# Mutating an antibody Fv against a Cro/C1-type helix-turn-helix protein

The target was a Cro/C1-type helix-turn-helix (HTH) DNA-binding domain-containing protein. Its site was a largely helical surface that mixed charged side chains with hydrophobic ones.

Target sequence: MGDLNRKICDYVATEWIGETQAKTEFALNHNIDEKTARRIYNDKNYTITLYTLNKICEARNIKLSEFFKLLDL

Starting Fv: VH: QVQLLQSGAELVRPGSSVKISCKASGYTFADFVIHWVKQRPGQGLEWIGQIYPRTDSDHYNGNFRDKATLTADKSSSTAYMHLSSLTSEDSAVYFCARRADGDKAFKYWGQGTLVTVSA VL: DIQMTQSPASLSVSVGETVTITCRASENIQEYLIWYQQKQGKSPQLLVYAVDNLADGVPSRFSGSGSGTQYSLKINSLQSEDFGSYYCQHSYSFPQTFGAGTKLEIK

Predicted starting complex, target first:
Amino acid sequence: MGDLNRKICDYVATEWIGETQAKTEFALNHNIDEKTARRIYNDKNYTITLYTLNKICEARNIKLSEFFKLLDL
Amino acid sequence: QVQLLQSGAELVRPGSSVKISCKASGYTFADFVIHWVKQRPGQGLEWIGQIYPRTDSDHYNGNFRDKATLTADKSSSTAYMHLSSLTSEDSAVYFCARRADGDKAFKYWGQGTLVTVSA
Amino acid sequence: DIQMTQSPASLSVSVGETVTITCRASENIQEYLIWYQQKQGKSPQLLVYAVDNLADGVPSRFSGSGSGTQYSLKINSLQSEDFGSYYCQHSYSFPQTFGAGTKLEIK
Repeated sequence: MGDLNRKICDYVATEWIGETQAKTEFALNHNIDEKTARRIYNDKNYTITLYTLNKICEARNIKLSEFFKLLDL
Repeated sequence: QVQLLQSGAELVRPGSSVKISCKASGYTFADFVIHWVKQRPGQGLEWIGQIYPRTDSDHYNGNFRDKATLTADKSSSTAYMHLSSLTSEDSAVYFCARRADGDKAFKYWGQGTLVTVSA
Repeated sequence: DIQMTQSPASLSVSVGETVTITCRASENIQEYLIWYQQKQGKSPQLLVYAVDNLADGVPSRFSGSGSGTQYSLKINSLQSEDFGSYYCQHSYSFPQTFGAGTKLEIK
């Protein structure tokens, strides 16, 4: 398992989606499909692409470099 | 009713290790991150790190990266913290905690586990 | 890491007085600010979340405020049960960090 990939996906899952938030709402607000949001949250084997991560960050008005600073990476 | 029940106090020698447990009940264990917090006697709170039981992913405060190892056992709804190479600086109360629904605040706390490292 | 500078470190005050505890973050934490109360020998208890929302069962004499890097907890008309330690925490980024605490003692 790519440790970096899970740290990214889990940060989005726990800090942005939230443990109880509806994944369809997150997907709509971040310009990704609902299946992708569900995979980020639930699928430990899902590998996020830079394209998908960038769309999420753009929706939050955060540069990719700022995102990695939030993760302490 | 969410509850976090920790293992009992430990009296250990320098250089040894200890494993503290945090048994969760009243919610779906896999859905919430378990956080760990250190409090030295008469001092403040320090975040150690977290474990996400759904994915077994962990994050550590850099100060604890070589000290603590966090794990979770979904079948028993129990999180564990392993502390290695113990010194007197590790003598503290250790808490597990879970966030509130829909907020990042630690609403649920274990009762604390006192670890005393004594020569 | 974001440092949380909490002041004062201690206060000696009488029942009925009003106190303000402050917490300064070294960077903008975008209102991800939380307050805890801790009685001696007990676990921390959530007091205020998201700057100004009182946790369940917390009396209205407590109030939180602030934005950006500057935050405060105010306790009006102190009661005997309010003595103890108070901690702020940010949850904006990793690592999450706490202020050093404020010990509130009976004068």

All structures and binding outcomes described here were computed rather than measured. Residues are numbered sequentially along each chain, without an antibody numbering scheme.

Initially, the heavy chain covered target D10, T14 and E15, while light-chain CDR-L3 lay against target Y11, L70 and L71. Each mutant was made from, and compared with, the best design so far, called the reference.

## Heavy-chain Q to N at position 50 and S to Q at 57; light-chain S to E at 93

Heavy-chain Q50 grazed target T14 and E15, heavy-chain S57 hydrogen-bonded to target D10, and light-chain S93 rested on target L70. The mutant scored far below the reference. It could not be placed reliably, leaving the cause unresolved.

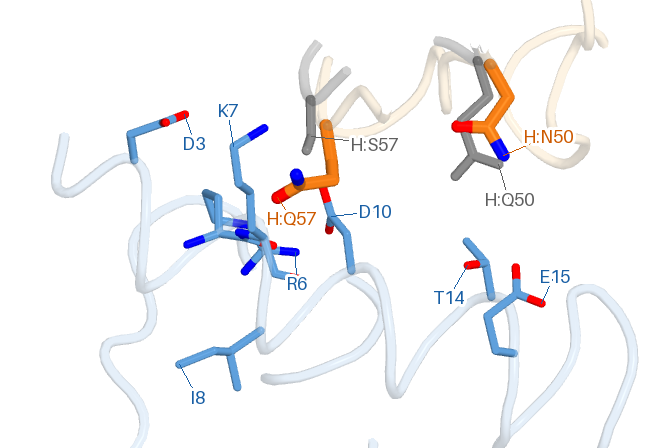
Heavy-chain Q to N at 50 and S to Q at 57 are overlaid on the reference pose near target D10, T14 and E15, with old side chains gray, new ones orange and target residues blue. These views use one predicted model apiece and draw its polar contacts as dashes; some don't hold up in repeat predictions, and the text doesn't count them.

## Light-chain S to M at position 91

This serine made no lasting target contact. Methionine was predicted to diminish binding. No dependable complex emerged, although the larger side chain may have crowded neighboring loops.

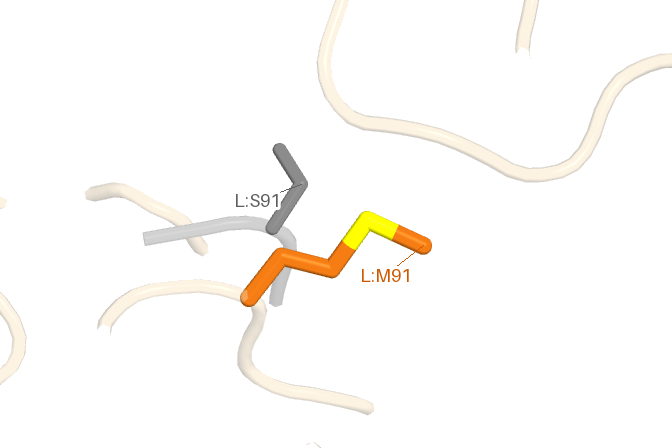
Light-chain S to M at 91 is shown with no target residue close enough to draw.

## Light-chain S to A at position 93

The serine lay against target L70. Alanine was predicted to be neutral and was not retained. It kept that contact, suggesting that the hydroxyl was dispensable.

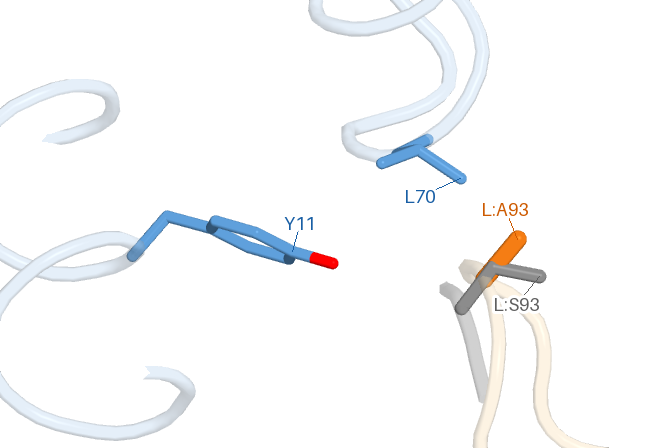
Light-chain S to A at 93 appears beside target Y11 and L70.

## Heavy-chain Y to F at position 52 and D to S at 103; light-chain Q to R at 30

Heavy-chain Y52 packed against target D10 and T14; the other two residues had no steady partners. This mutant was predicted to bind more tightly and became the reference.

Heavy-chain F52 preserved the packing, heavy-chain S103 brushed target G18 and E19, and light-chain R30 hydrogen-bonded to the backbone of target R60 and N61. Light-chain Y32 also gained a hydrogen bond to target E19. Arginine's reach, or removing a negative charge near E19, may have helped, but no mutation was tested alone.

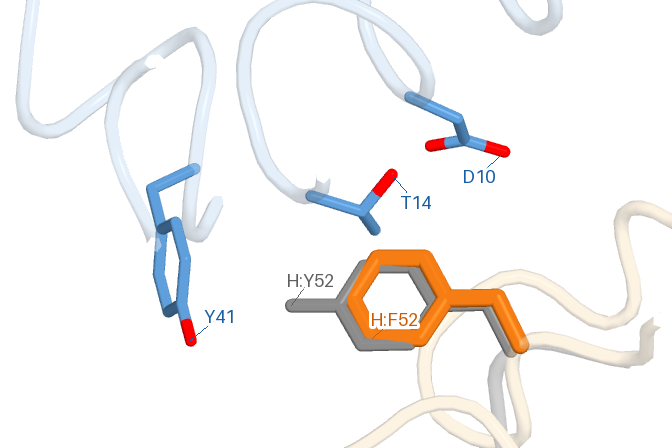
Heavy-chain Y to F at 52 appears with target D10, T14 and Y41.

## Heavy-chain R to L at position 54 and S to T at 57; light-chain F to D at 94

Heavy-chain R54 contacted target Y41 and N42, and heavy-chain S57 hydrogen-bonded to target D10. Light-chain F94 nestled against target Y11, E15 and L71. By the model, the mutant was far less likely to bind. Its placement was uncertain; putting a carboxylate in a largely hydrophobic patch was one plausible cost.

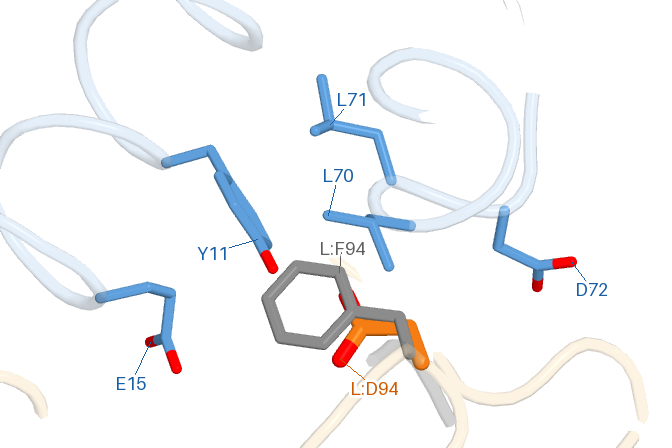
Light-chain F to D at 94 is overlaid on the reference pose near target Y11, E15 and L71.

## Heavy-chain F to Y at position 32

In the reference, this CDR-H1 phenylalanine had no persistent target contact. Tyrosine scored about level and was not kept. It found no partner either, which probably explained the indifference.

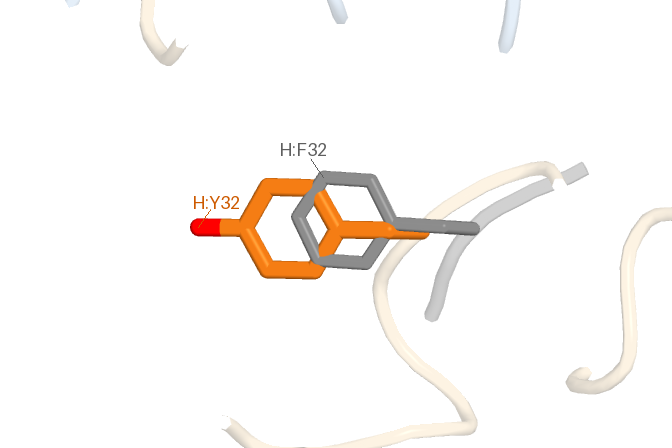
Heavy-chain F to Y at 32 is shown with no target residue within drawing range.

## Heavy-chain R to S at position 99; light-chain E to S at 27 and S to R at 91

Heavy-chain R99 formed a salt bridge with target E15, which light-chain S91 only skimmed; light-chain E27 had no stable partner. The combination was predicted to be deleterious.

Neither new serine engaged the target. Light-chain R91 took over the bridge, while light-chain F94 lost its packing against target E15. A charge supplied from another direction may have been an imperfect substitute.

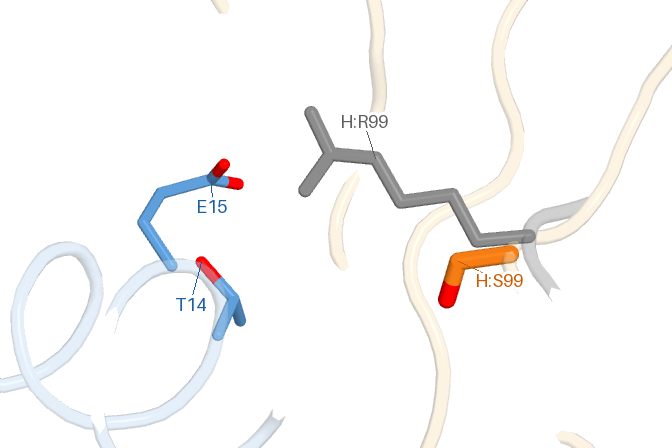
Heavy-chain R to S at 99 appears with target T14 and E15.

## Light-chain Y to D at position 32, Y to V at 92 and F to L at 94

Light-chain Y32 hydrogen-bonded to target E19 and R60, while light-chain Y92 and F94 covered the patch around target Y11, L70 and L71. Predicted binding fell sharply. No reliable arrangement was found, but the lost aromatic surface and a new acid near target E19 could both have contributed.

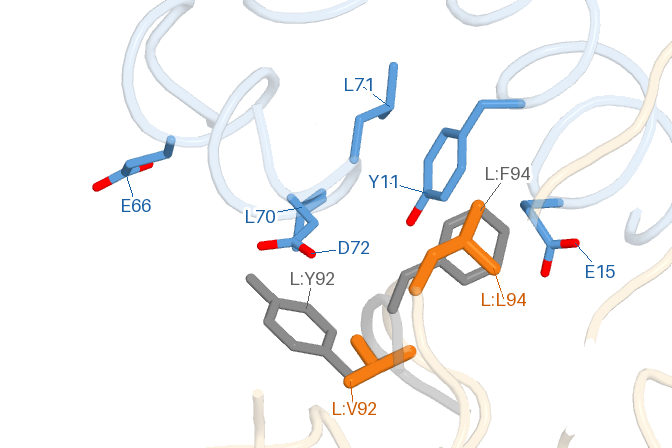
Light-chain Y to V at 92 and F to L at 94 appear with target Y11, L70 and L71.

## Heavy-chain F to S at position 52 and G to N at 102; light-chain S to L at 93

Heavy-chain F52 rested on target D10 and T14, heavy-chain G102 skirted target G18 through Q21, and light-chain S93 met target L70. The mutant scored far below the reference. Without a trustworthy complex, loss of the ring's packing remained only a possible reason.

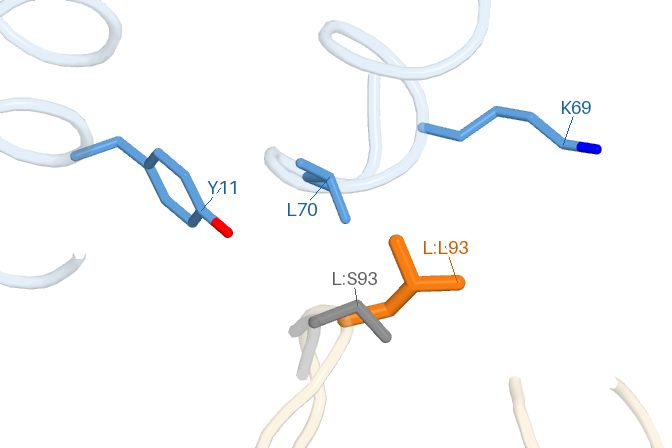
Light-chain S to L at 93 appears with target Y11, K69 and L70.

## Light-chain F to Y at position 94

The phenylalanine packed against target Y11, E15 and L71, with a backbone hydrogen bond to target L70. Tyrosine left predicted binding about unchanged, so the reference stood. It preserved those contacts and hydrogen-bonded to E15, perhaps gaining only enough to repay the hydroxyl's removal from water.

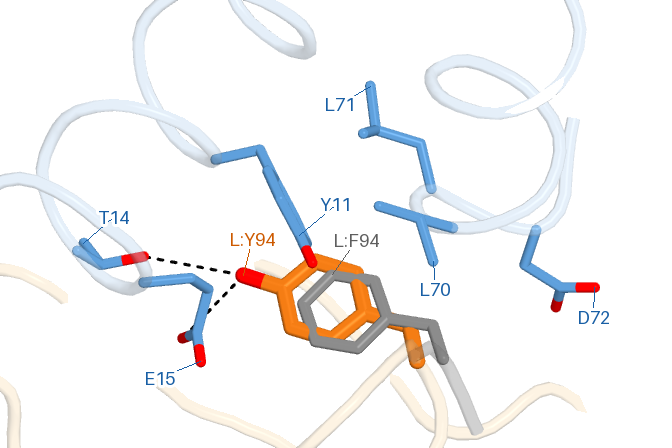
Light-chain F to Y at 94 appears among target Y11, E15, L70 and L71.

## Heavy-chain R to I at position 99

This CDR-H3 arginine paired with target E15. Isoleucine alone was predicted to be strongly deleterious. The mutant had no convincing placement, but isoleucine cannot form a salt bridge. Together with the earlier serine mutant, this suggested a need for positive charge here.

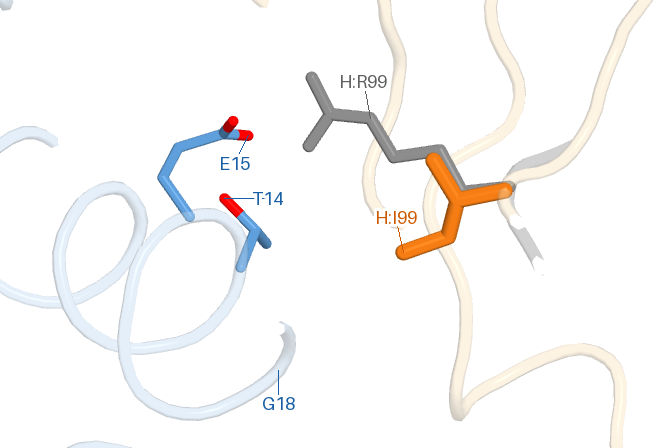
Heavy-chain R to I at 99 appears with target T14, E15 and G18.

## Heavy-chain T to R at position 55

This CDR-H2 threonine hydrogen-bonded to target D10 and touched target K44. Arginine was predicted to boost binding greatly, and the mutant became the reference.

Heavy-chain R55 formed a salt bridge with target D10, packed along target C9, Y41 and K44, and hydrogen-bonded to the backbone of target I40 and D43. Heavy-chain D56 gained a backbone hydrogen bond to target R6. Arginine combines a long packing surface with a charged tip rich in hydrogen-bond donors, advantages that apparently outweighed the like charge of nearby R6.

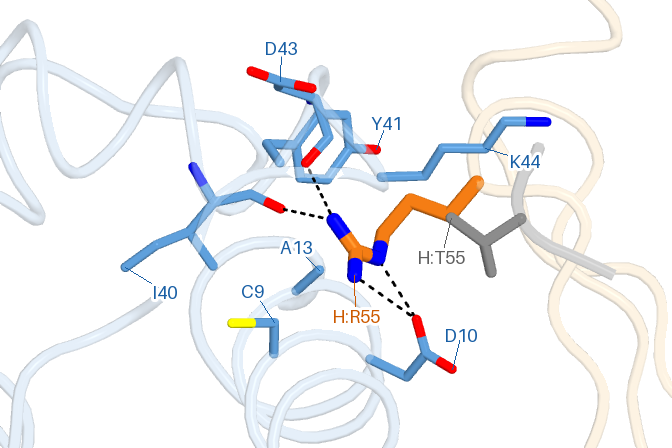
Heavy-chain T to R at 55 appears among target C9, D10, I40, Y41, D43 and K44.

## Heavy-chain G to Y at position 102

The glycine shared a backbone hydrogen bond with target E19. Tyrosine was predicted to be neutral and was not adopted. Only glancing contacts with target E19 and T20 remained, so that bond was probably not essential.

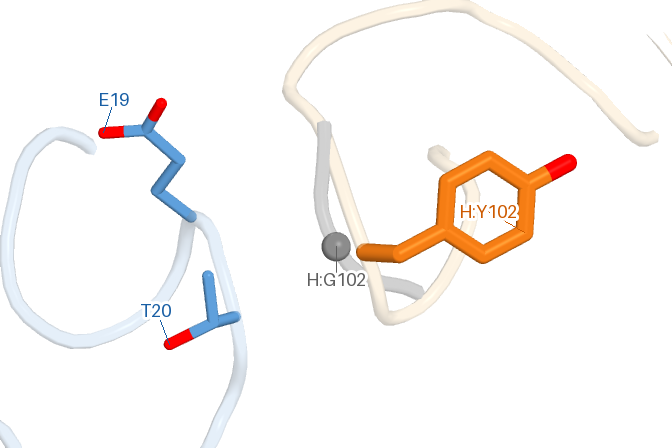
Heavy-chain G to Y at 102 appears beside target E19 and T20.

## Heavy-chain F to I at position 52; light-chain S to R at 93 and F to Y at 94

Heavy-chain F52 now lay against target T14 and Y41, while light-chain S93 and F94 held the patch around target L70. The mutant was predicted to bind much more weakly.

Heavy-chain I52 touched target D10 and T14 but missed Y41, and light-chain R93 approached the like-charged target K69. Since light-chain Y94 had been neutral alone and repeated its contacts, the other mutations were the likelier causes.

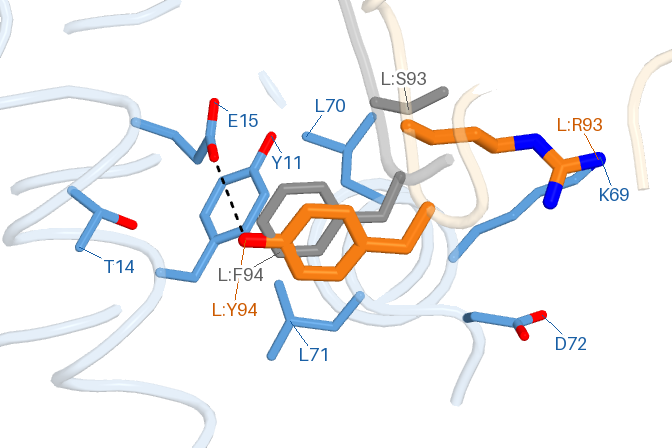
Light-chain S to R at 93 and F to Y at 94 appear with target Y11, E15, K69 and L70.

## Heavy-chain R to H at position 55

The arginine linked target D10 with the backbone of target I40 and D43. Histidine scored below the reference. It touched target R6, N42 and K44 and hydrogen-bonded to the backbone of target Y41, but the salt bridge was gone. A shorter, mostly uncharged ring presumably could not replace arginine's network.

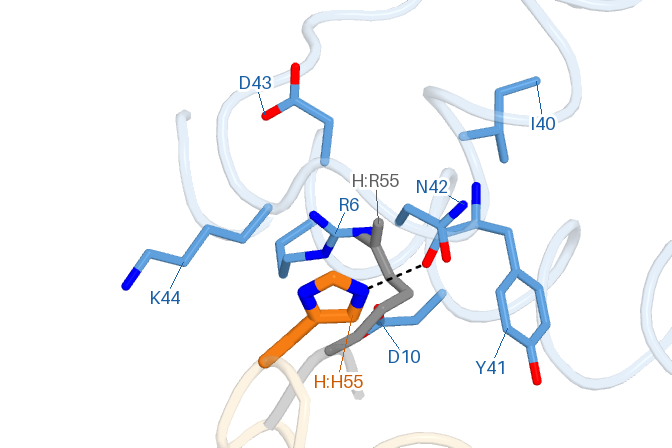
Heavy-chain R to H at 55 appears with target R6, D10 and I40 through K44.

## Heavy-chain G to L at position 102; light-chain S to D at 93 and F to K at 94

Heavy-chain G102 bonded to the backbone of target E19, and the light-chain pair covered target Y11, L70 and L71. The model rated this mutant far less likely to bind. It yielded no credible complex; charges on the hydrophobic patch were a plausible but unisolated cause.

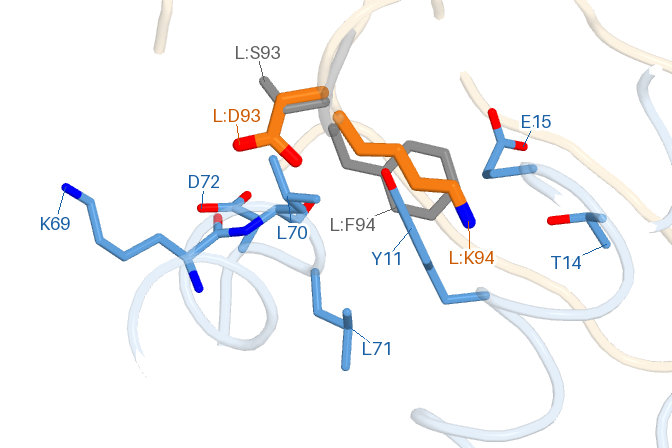
Light-chain S to D at 93 and F to K at 94 are overlaid on the reference pose near target Y11, L70 and L71.

## Heavy-chain R to F at position 55, S to A at 57 and D to Q at 58

Heavy-chain R55 and S57 both engaged target D10, while heavy-chain D58 scarcely reached target K7. These mutations were predicted to diminish binding.

Heavy-chain F55 packed along target Y41 through K44, heavy-chain A57 still touched D10, and heavy-chain Q58 had no steady partner. As with histidine, losing arginine's polar contacts probably mattered, although the accompanying mutations could have contributed.

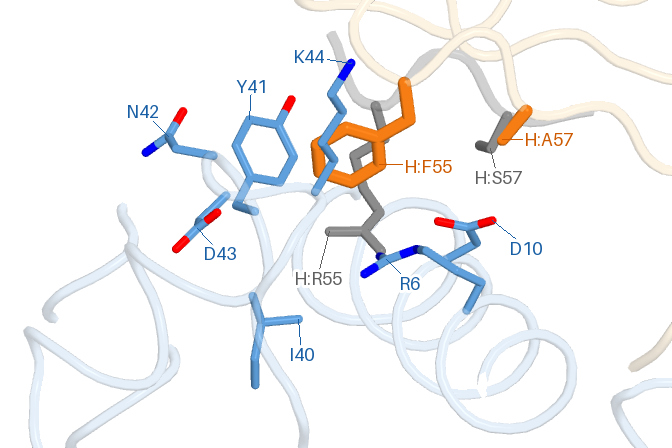
Heavy-chain R to F at 55 and S to A at 57 appear with target R6, D10 and I40 through K44.

## The final design and the target's preferences

The best design carried heavy-chain Y to F at position 52, T to R at 55 and D to S at 103, with light-chain Q to R at 30. It was predicted to bind far more tightly than the starting Fv.

Final Fv: VH: QVQLLQSGAELVRPGSSVKISCKASGYTFADFVIHWVKQRPGQGLEWIGQIFPRRDSDHYNGNFRDKATLTADKSSSTAYMHLSSLTSEDSAVYFCARRADGSKAFKYWGQGTLVTVSA VL: DIQMTQSPASLSVSVGETVTITCRASENIREYLIWYQQKQGKSPQLLVYAVDNLADGVPSRFSGSGSGTQYSLKINSLQSEDFGSYYCQHSYSFPQTFGAGTKLEIK

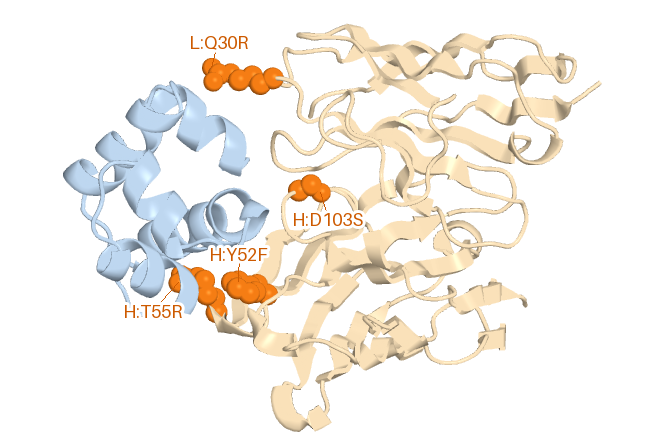
The final complex shows the target in pale blue and the binder in pale orange, with mutated side chains as orange spheres.

The predictions favored arginines facing the target's acids: heavy-chain position 55 at target D10, and heavy-chain position 99 at target E15. Single mutations supported both. They also favored an aromatic ring at light-chain 94 against target Y11 and L71, a small residue at light-chain 93, and a ring at heavy-chain 52, although the evidence against alternatives came from combined mutations. Light-chain R30 and heavy-chain S103 were supported only as part of a group.

Heavy-chain positions 32 and 102 tolerated tyrosine without predicted gain. The changes to avoid, by the model, were replacing either key arginine, placing methionine at light-chain 91 and, less certainly, stripping rings from the hydrophobic patch or introducing charges against it.